# Minibinder mutations against a Fur family transcriptional regulator

The target is a Fur family transcriptional regulator from Desulfitibacter.

Target sequence: MNNNTAIKILDGVGLKKTPGRIALMDILLEAKNPMTQQEIMKKLSKVKLNYVSIYRSLETFVQVGIIHRVESGDRIWRFALGSEKKQGHDHPHFTCRECGITECLDGIGIPITIPLRKGYTVERKELYLKGLCPKCSG

Starting binder sequence: MEEIRRRIERIESRLELADYIEELAESGEILNYSLDELKEIARILFDKLDNADPAYMFIGVLKQAHPDDKKMQSNAKELEKFVEELRRQ

The predicted pose of the binder on its target:
Amino acid sequence: MNNNTAIKILDGVGLKKTPGRIALMDILLEAKNPMTQQEIMKKLSKVKLNYVSIYRSLETFVQVGIIHRVESGDRIWRFALGSEKKQGHDHPHFTCRECGITECLDGIGIPITIPLRKGYTVERKELYLKGLCPKCSG
Amino acid sequence: MEEIRRRIERIESRLELADYIEELAESGEILNYSLDELKEIARILFDKLDNADPAYMFIGVLKQAHPDDKKMQSNAKELEKFVEELRRQ
């Protein structure tokens, strides 16, 4: 449990340190992969938080920049630590169609070159991969 | 139903949307809605952000606000299946 780390992060952005927010931050700090709200809710089953409270907390955390939304192409949000607007969130994301795991493929660039006419500024590239993870590929 | 659609369409922030979803789902008036009408609300919420999470929040609040209403609990299960179908299209 990372109560000290969660508390420091919440303090750093000026958010009240409610038990619900601390529990939510602890889950996100321990997560190895971006998580859906439903996955987060499942881990919070011992804490009596409702859907609205978690939705609001996640949105607030995104707005203050301590977490970001991960687009996976399946029209449900996943959330991970770190600011989207912080430098260099240009890496592929992989989602397994069998087990639903979504992974950030850190350290890999997006190998896409698009010949744009003058005047365009590319602020962000996103690459979504869908298929079978190593476990489901067998 | 047209009033709900207009309210949702005018909302510009995700936090304001959450406030309205909570208001709508907790209202006593929502208990008078048919499953088809609840599906329409869920679709409007899905379409608002091209994402299932607002619709799932609506369903979650419905279950939580009306725990003893067996018809609404059954409707919530059907709504979950409906939203999953929308997401996969």

Every structure and binding outcome here comes from computation rather than experiment.

## Helix 5 and the surface around target Y51

The first design is M57I+G60V, in binder helix 5. M57 lies against target Y51, V52 and Y55, while G60 only grazes Y51. If these mutations were made, binding would probably stay about the same. V60 now rests on target Y51, but I57 no longer reaches V52, and binder Q64 leaves target N50. The gains and losses may cancel, and the starting binder remains the parent sequence.

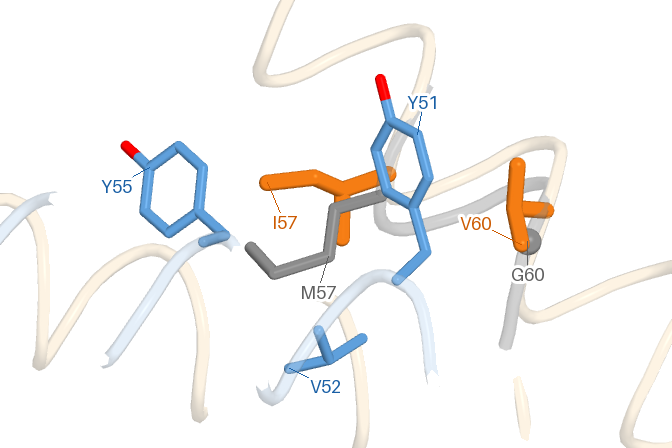
M57I+G60V near target Y51, V52 and Y55, with old side chains in gray, new ones in orange and target residues in blue. Each close-up shows one of several predicted models, with close polar atoms joined by dashes; a bond that most other predictions lack is treated as absent in the text.

Next comes Q64E+Q89L. Binder Q64, in helix 5, touches target N50, and the terminal Q89 hydrogen-bonds to target R75 through its backbone. Predicted affinity turns out higher, and both mutations enter the parent sequence. E64 keeps N50, adds contact with target Y51 and hydrogen-bonds to its backbone, while L89 simply preserves the existing bond. Glutamate is a good hydrogen-bond acceptor, making Q64E the likelier contributor, though it is not tested alone.

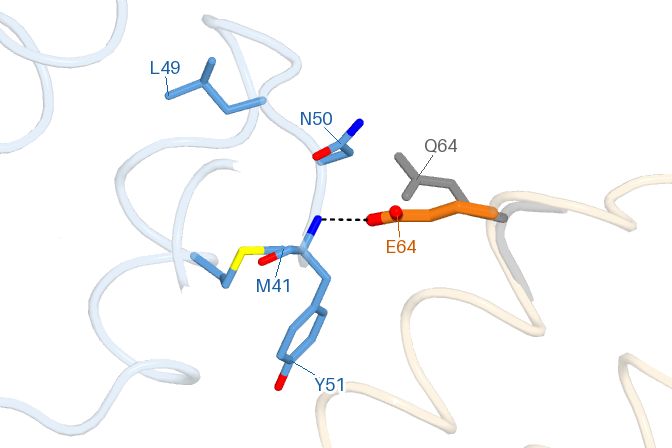
Q64E beside target N50 and Y51.

## Around target W77 and the preceding loop

In R14T+D53N, the helix 2 arginine starts out against target E59, W77 and the similarly charged R69, and D53 in helix 5 sits on W77. Introducing the pair lowers predicted affinity, so it is dropped. T14 hydrogen-bonds to target E59 but reaches neither R69 nor W77, while N53 stays on W77. Either arginine's reach or aspartate's charge could be what is missed.

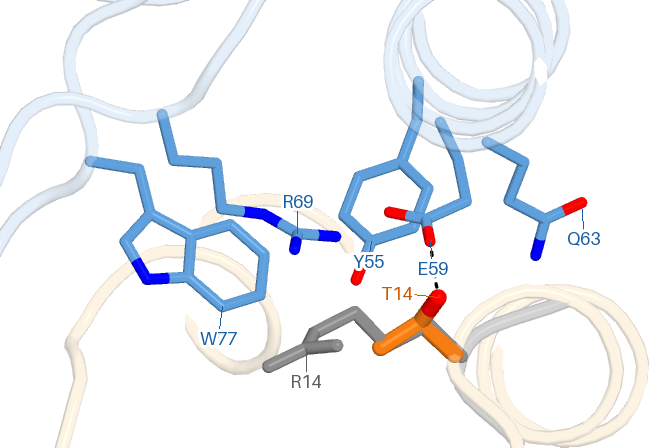
R14T with target E59, R69 and W77.

N51P+R87I changes a binder loop and helix 6. N51 touches target I76 and W77. R87 lies along target D74, R75 and I76, with a salt bridge to D74 and hydrogen bonds involving the backbone. This variant's computed affinity comes out behind the parent sequence's. P51 only brushes target R75 and W77, I87 makes no lasting contact, and binder R14 and L49 also leave W77. Weaker hold on this loop is the likely cause, and neither mutation is kept.

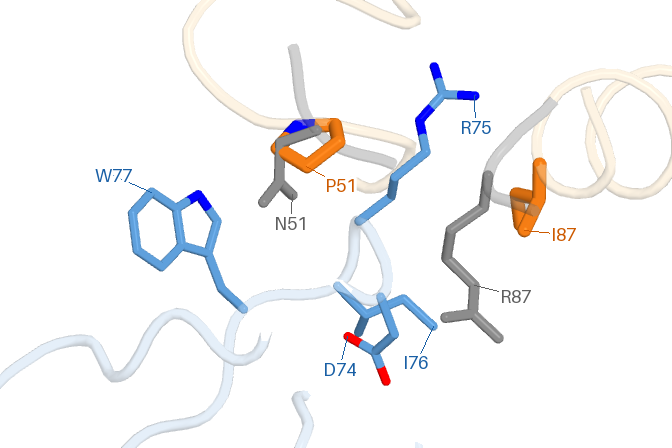
N51P+R87I along target D74, R75, I76 and W77.

D53V+Y56T alters helix 5, where D53 meets target W77 and Y56 meets target Q38 and I76. The prediction is a large loss of affinity, and the pair is discarded. V53 keeps W77 and adds target Y55, but T56 gives up the tyrosine's partners and hardly reaches target Y51. Removing a large ring plausibly leaves a gap, although the lost charge at 53 may also matter.

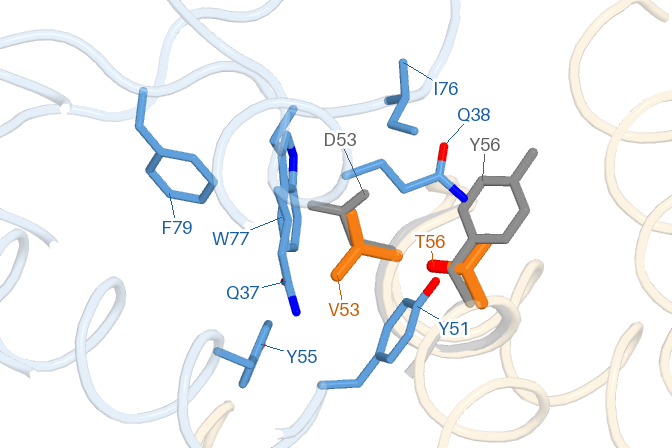
D53V+Y56T among target Q38, Y51, Y55, I76 and W77.

D53R changes only the aspartate that rests on target W77. Were it made, binding would probably be compromised, so D53 stays. Yet R53 touches target Y55, W77 and F79, forms a salt bridge with E59, and hydrogen-bonds to Q37 and the Y55 backbone. These contacts do not explain the loss. Every design that replaces D53 fares worse, perhaps because a small acidic residue suits this arginine-rich surface.

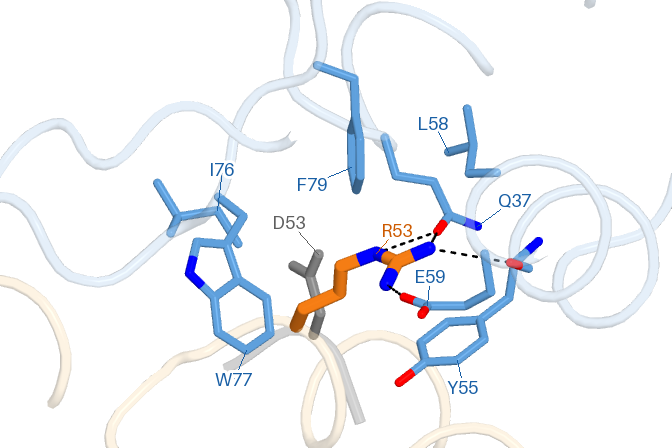
D53R with target Q37, Y55, E59, W77 and F79.

I21V+L89Q shortens a helix 2 residue with no stable target contact and restores glutamine at the terminus, where L89 bonds to target R75 through its backbone. Modelled affinity turns out higher, and both mutations carry forward. V21 still has no stable contact, Q89 keeps the same bond, and binder Y56 loses target Q38. Nothing in these contacts accounts for the gain or assigns it to either mutation.

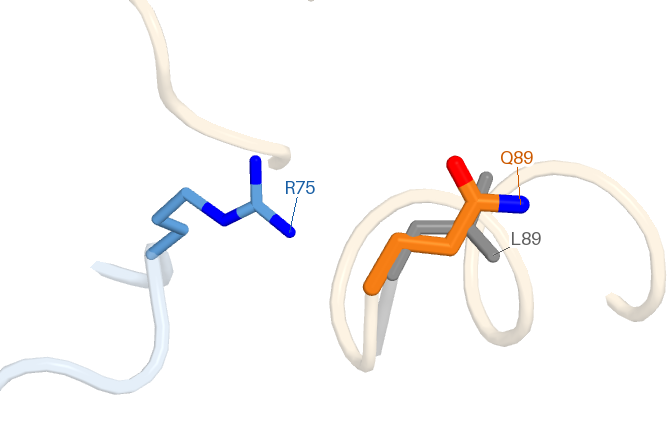
L89Q next to target R75.

L49E replaces a helix 4 leucine that leans on target W77. Introducing it raises predicted affinity, and E49 joins the parent sequence. The glutamate still lies against W77, and binder R14 gains a salt bridge to target E59. Glutamate's methylene groups can cover part of a ring while its charged tip stays exposed, which may suit a site near several target arginines.

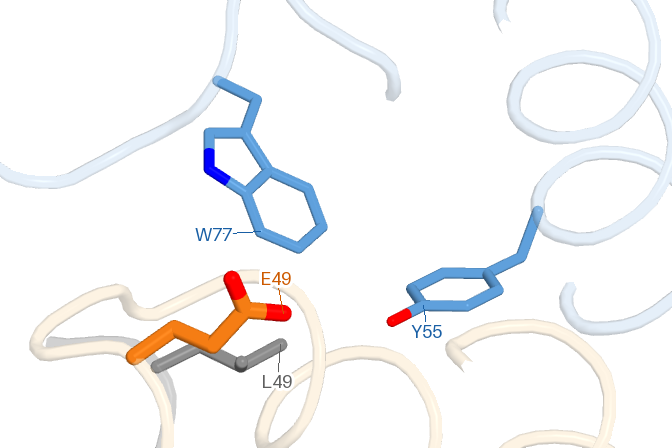
L49E beside target Y55 and W77.

N51D puts a charge on the binder loop residue that touches target I76 and W77. Its predicted affinity comes out far behind, and it is not retained. D51 keeps W77 but loses I76. Binder D53 slips off W77 and R87 packs less closely on the target loop, although R14 and A18 gain contacts. A carboxylate is probably costly to bury here, especially near the binder's acidic E49, D50 and D53.

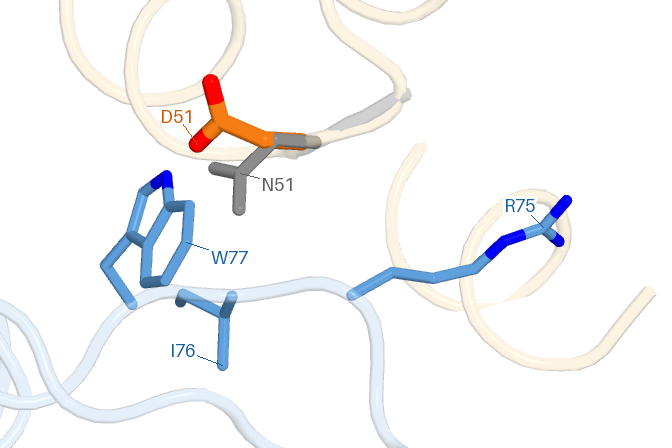
N51D with target R75, I76 and W77.

## The target's D74 and R75

D50E lengthens a binder loop aspartate that lies against target R75 and forms a salt bridge with it. The prediction is roughly equal affinity, so the parent sequence stands. E50 makes only glancing contact with R75 and loses the bridge. This suggests that the bridge contributes little by itself, possibly because other binder residues also hold R75.

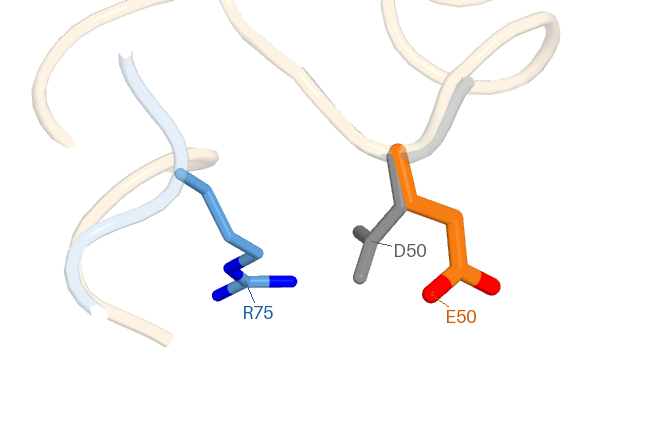
D50E next to target R75.

R87W replaces the helix 6 arginine that pairs with target D74 and runs along R75 and I76. With this mutation, binding would probably weaken, and R87 is kept. W87 covers the same residues but loses the salt bridge and hydrogen bonds, and binder D50 loses its bridge to target R75. As the earlier design containing R87I also suggests, nonpolar bulk seems a poor substitute for arginine's polar interactions.

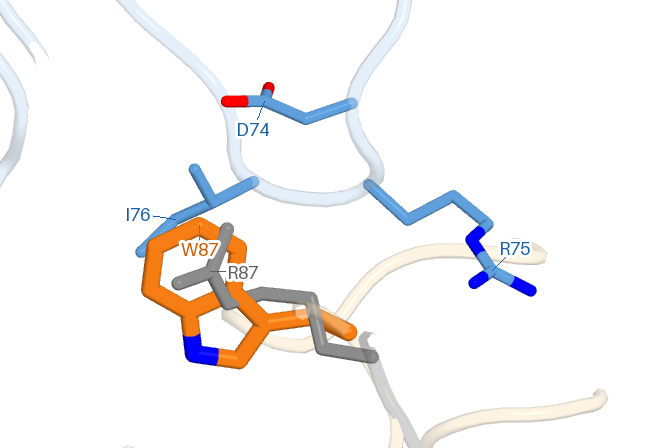
R87W against target D74, R75 and I76.

## Helix 2 and the central interface

In L15N+Q89K, the helix 2 leucine starts against target R56 and E59, and Q89 has its backbone bond to target R75. Computed affinity turns out much lower, and the pair is dropped. K89 preserves that bond, whereas N15 scarcely reaches R56 or E59. Leucine probably covers the nonpolar stems of these charged side chains better than asparagine can, though the added lysine charge could share the blame.

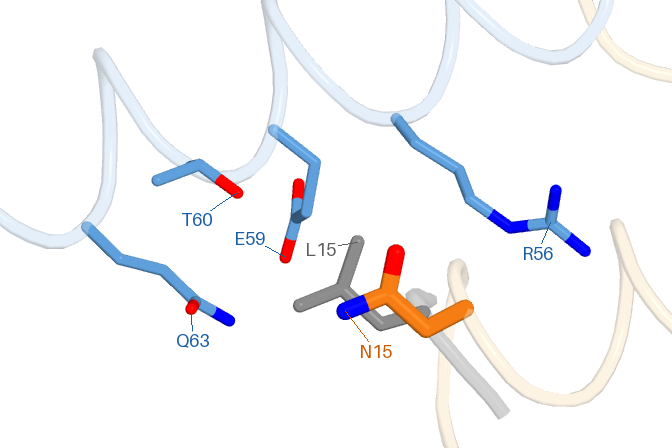
L15N near target R56 and E59.

M57F returns to the helix 5 methionine spanning target Y51, V52 and Y55. Introducing it lowers predicted affinity, so M57 remains. F57 keeps V52 and Y55 but loses Y51, while binder D53 gains a hydrogen bond to the target W77 backbone. A flexible chain may follow this surface better than a rigid ring, consistent with isoleucine also covering only part of it.

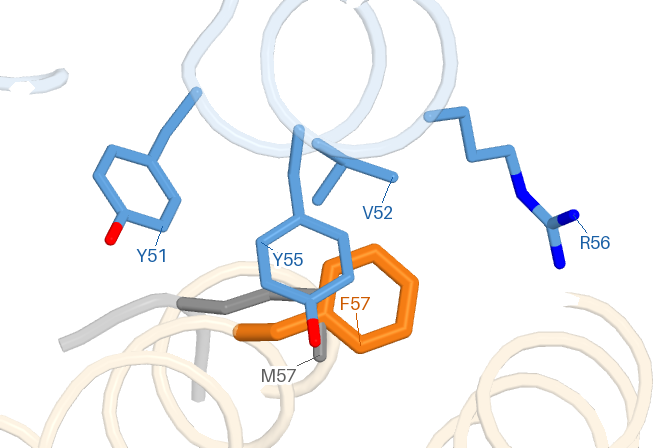
M57F among target Y51, V52 and Y55.

N51M revisits the binder loop asparagine beside target I76 and W77. This variant's modelled affinity comes out ahead, and it becomes the parent sequence. M51 keeps both partners and extends to target R75. Binder E49 now hydrogen-bonds to W77, and R14 and A18 gain contact with target Y55 and R56, respectively. A long, uncharged side chain seems to fit here, whereas proline and aspartate both lose I76.

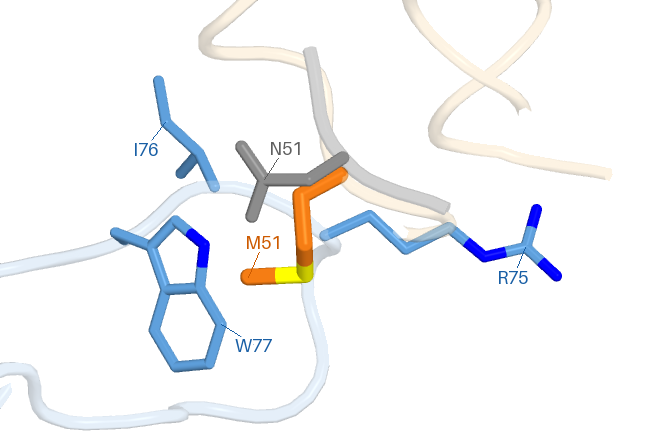
N51M with target R75, I76 and W77.

A18Q+M57F changes the helix 2 alanine against target Y55 and R56, along with the methionine on target Y51, V52 and Y55. The prediction is a loss of affinity, and neither is kept. Q18 hydrogen-bonds to target R56 and reaches E59, but binder R14 loses its bridge to E59 and L15 leaves R56. F57 again misses target Y51. Glutamine may crowd its neighbors, but M57F was already unfavorable alone, so the effect of A18Q is uncertain.

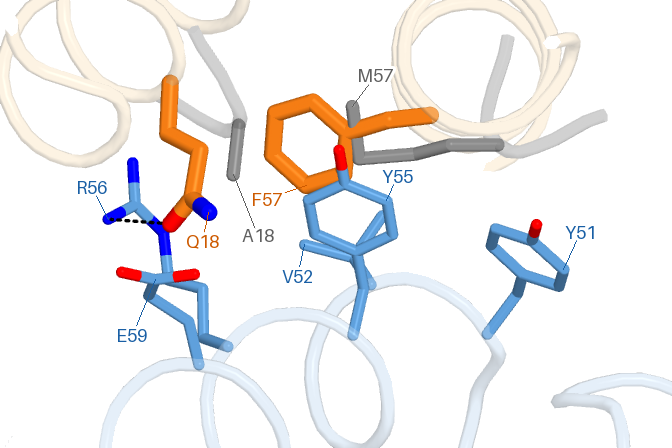
A18Q+M57F with target Y51, V52, Y55, R56 and E59.

L15N+E49D shortens the reach of two binder residues: L15, on target R56 and E59, and E49, hydrogen-bonded to target W77. If both changes were made, binding would probably suffer, so the parent sequence is unchanged. N15 only skims target R56, E59 and Q63, and D49 has no lasting contact. Both side chains appear to fall short of their partners, and their effects cannot be separated.

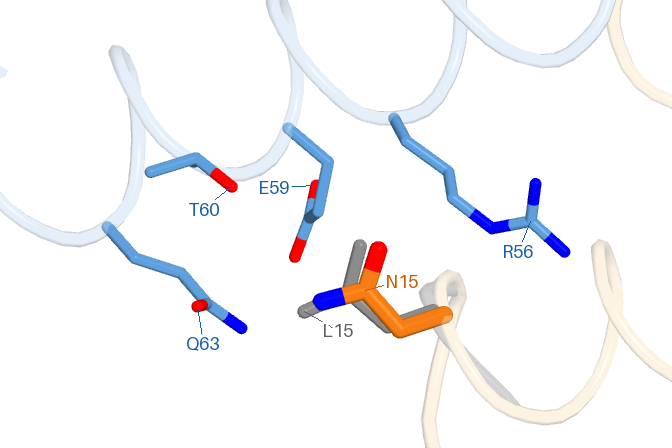
L15N facing target R56, E59 and Q63.

## What the target wants from a binder

The best design overall carries I21V+L49E+N51M+Q64E. It is predicted to bind far better than the starting binder, and its modelled interface is confident.

Final binder sequence: MEEIRRRIERIESRLELADYVEELAESGEILNYSLDELKEIARILFDKEDMADPAYMFIGVLKEAHPDDKKMQSNAKELEKFVEELRRQ

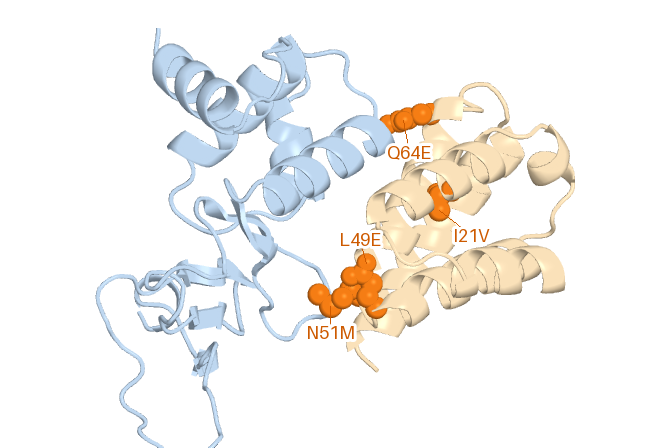
The final complex, with the target in pale blue, the binder in pale orange and side chains that differ from the start as orange spheres.

Along target D74 to W77, the predictions favor a flexible, nonpolar methionine at binder position 51, glutamate at 49, aspartate at 53 and arginine at 87. Position 50 tolerates either acid. The backbones of binder A52, L86 and Q89 also hydrogen-bond to target R75.

Across target N50 to E59, they favor methionine over phenylalanine at binder position 57. Evidence from paired mutations also supports glutamate at 64, arginine at 14 and leucine at 15, as well as tyrosine at 56 beside target I76. Binder D19 and E22 form salt bridges with target R56, but their importance is untested.

The predictions argue against aspartate at binder position 51, arginine at 53 and tryptophan at 87, and, less directly, against shorter side chains at 14, 15, 49 and 56. They favor matching each side chain's reach and charge to its site over simply adding contacts.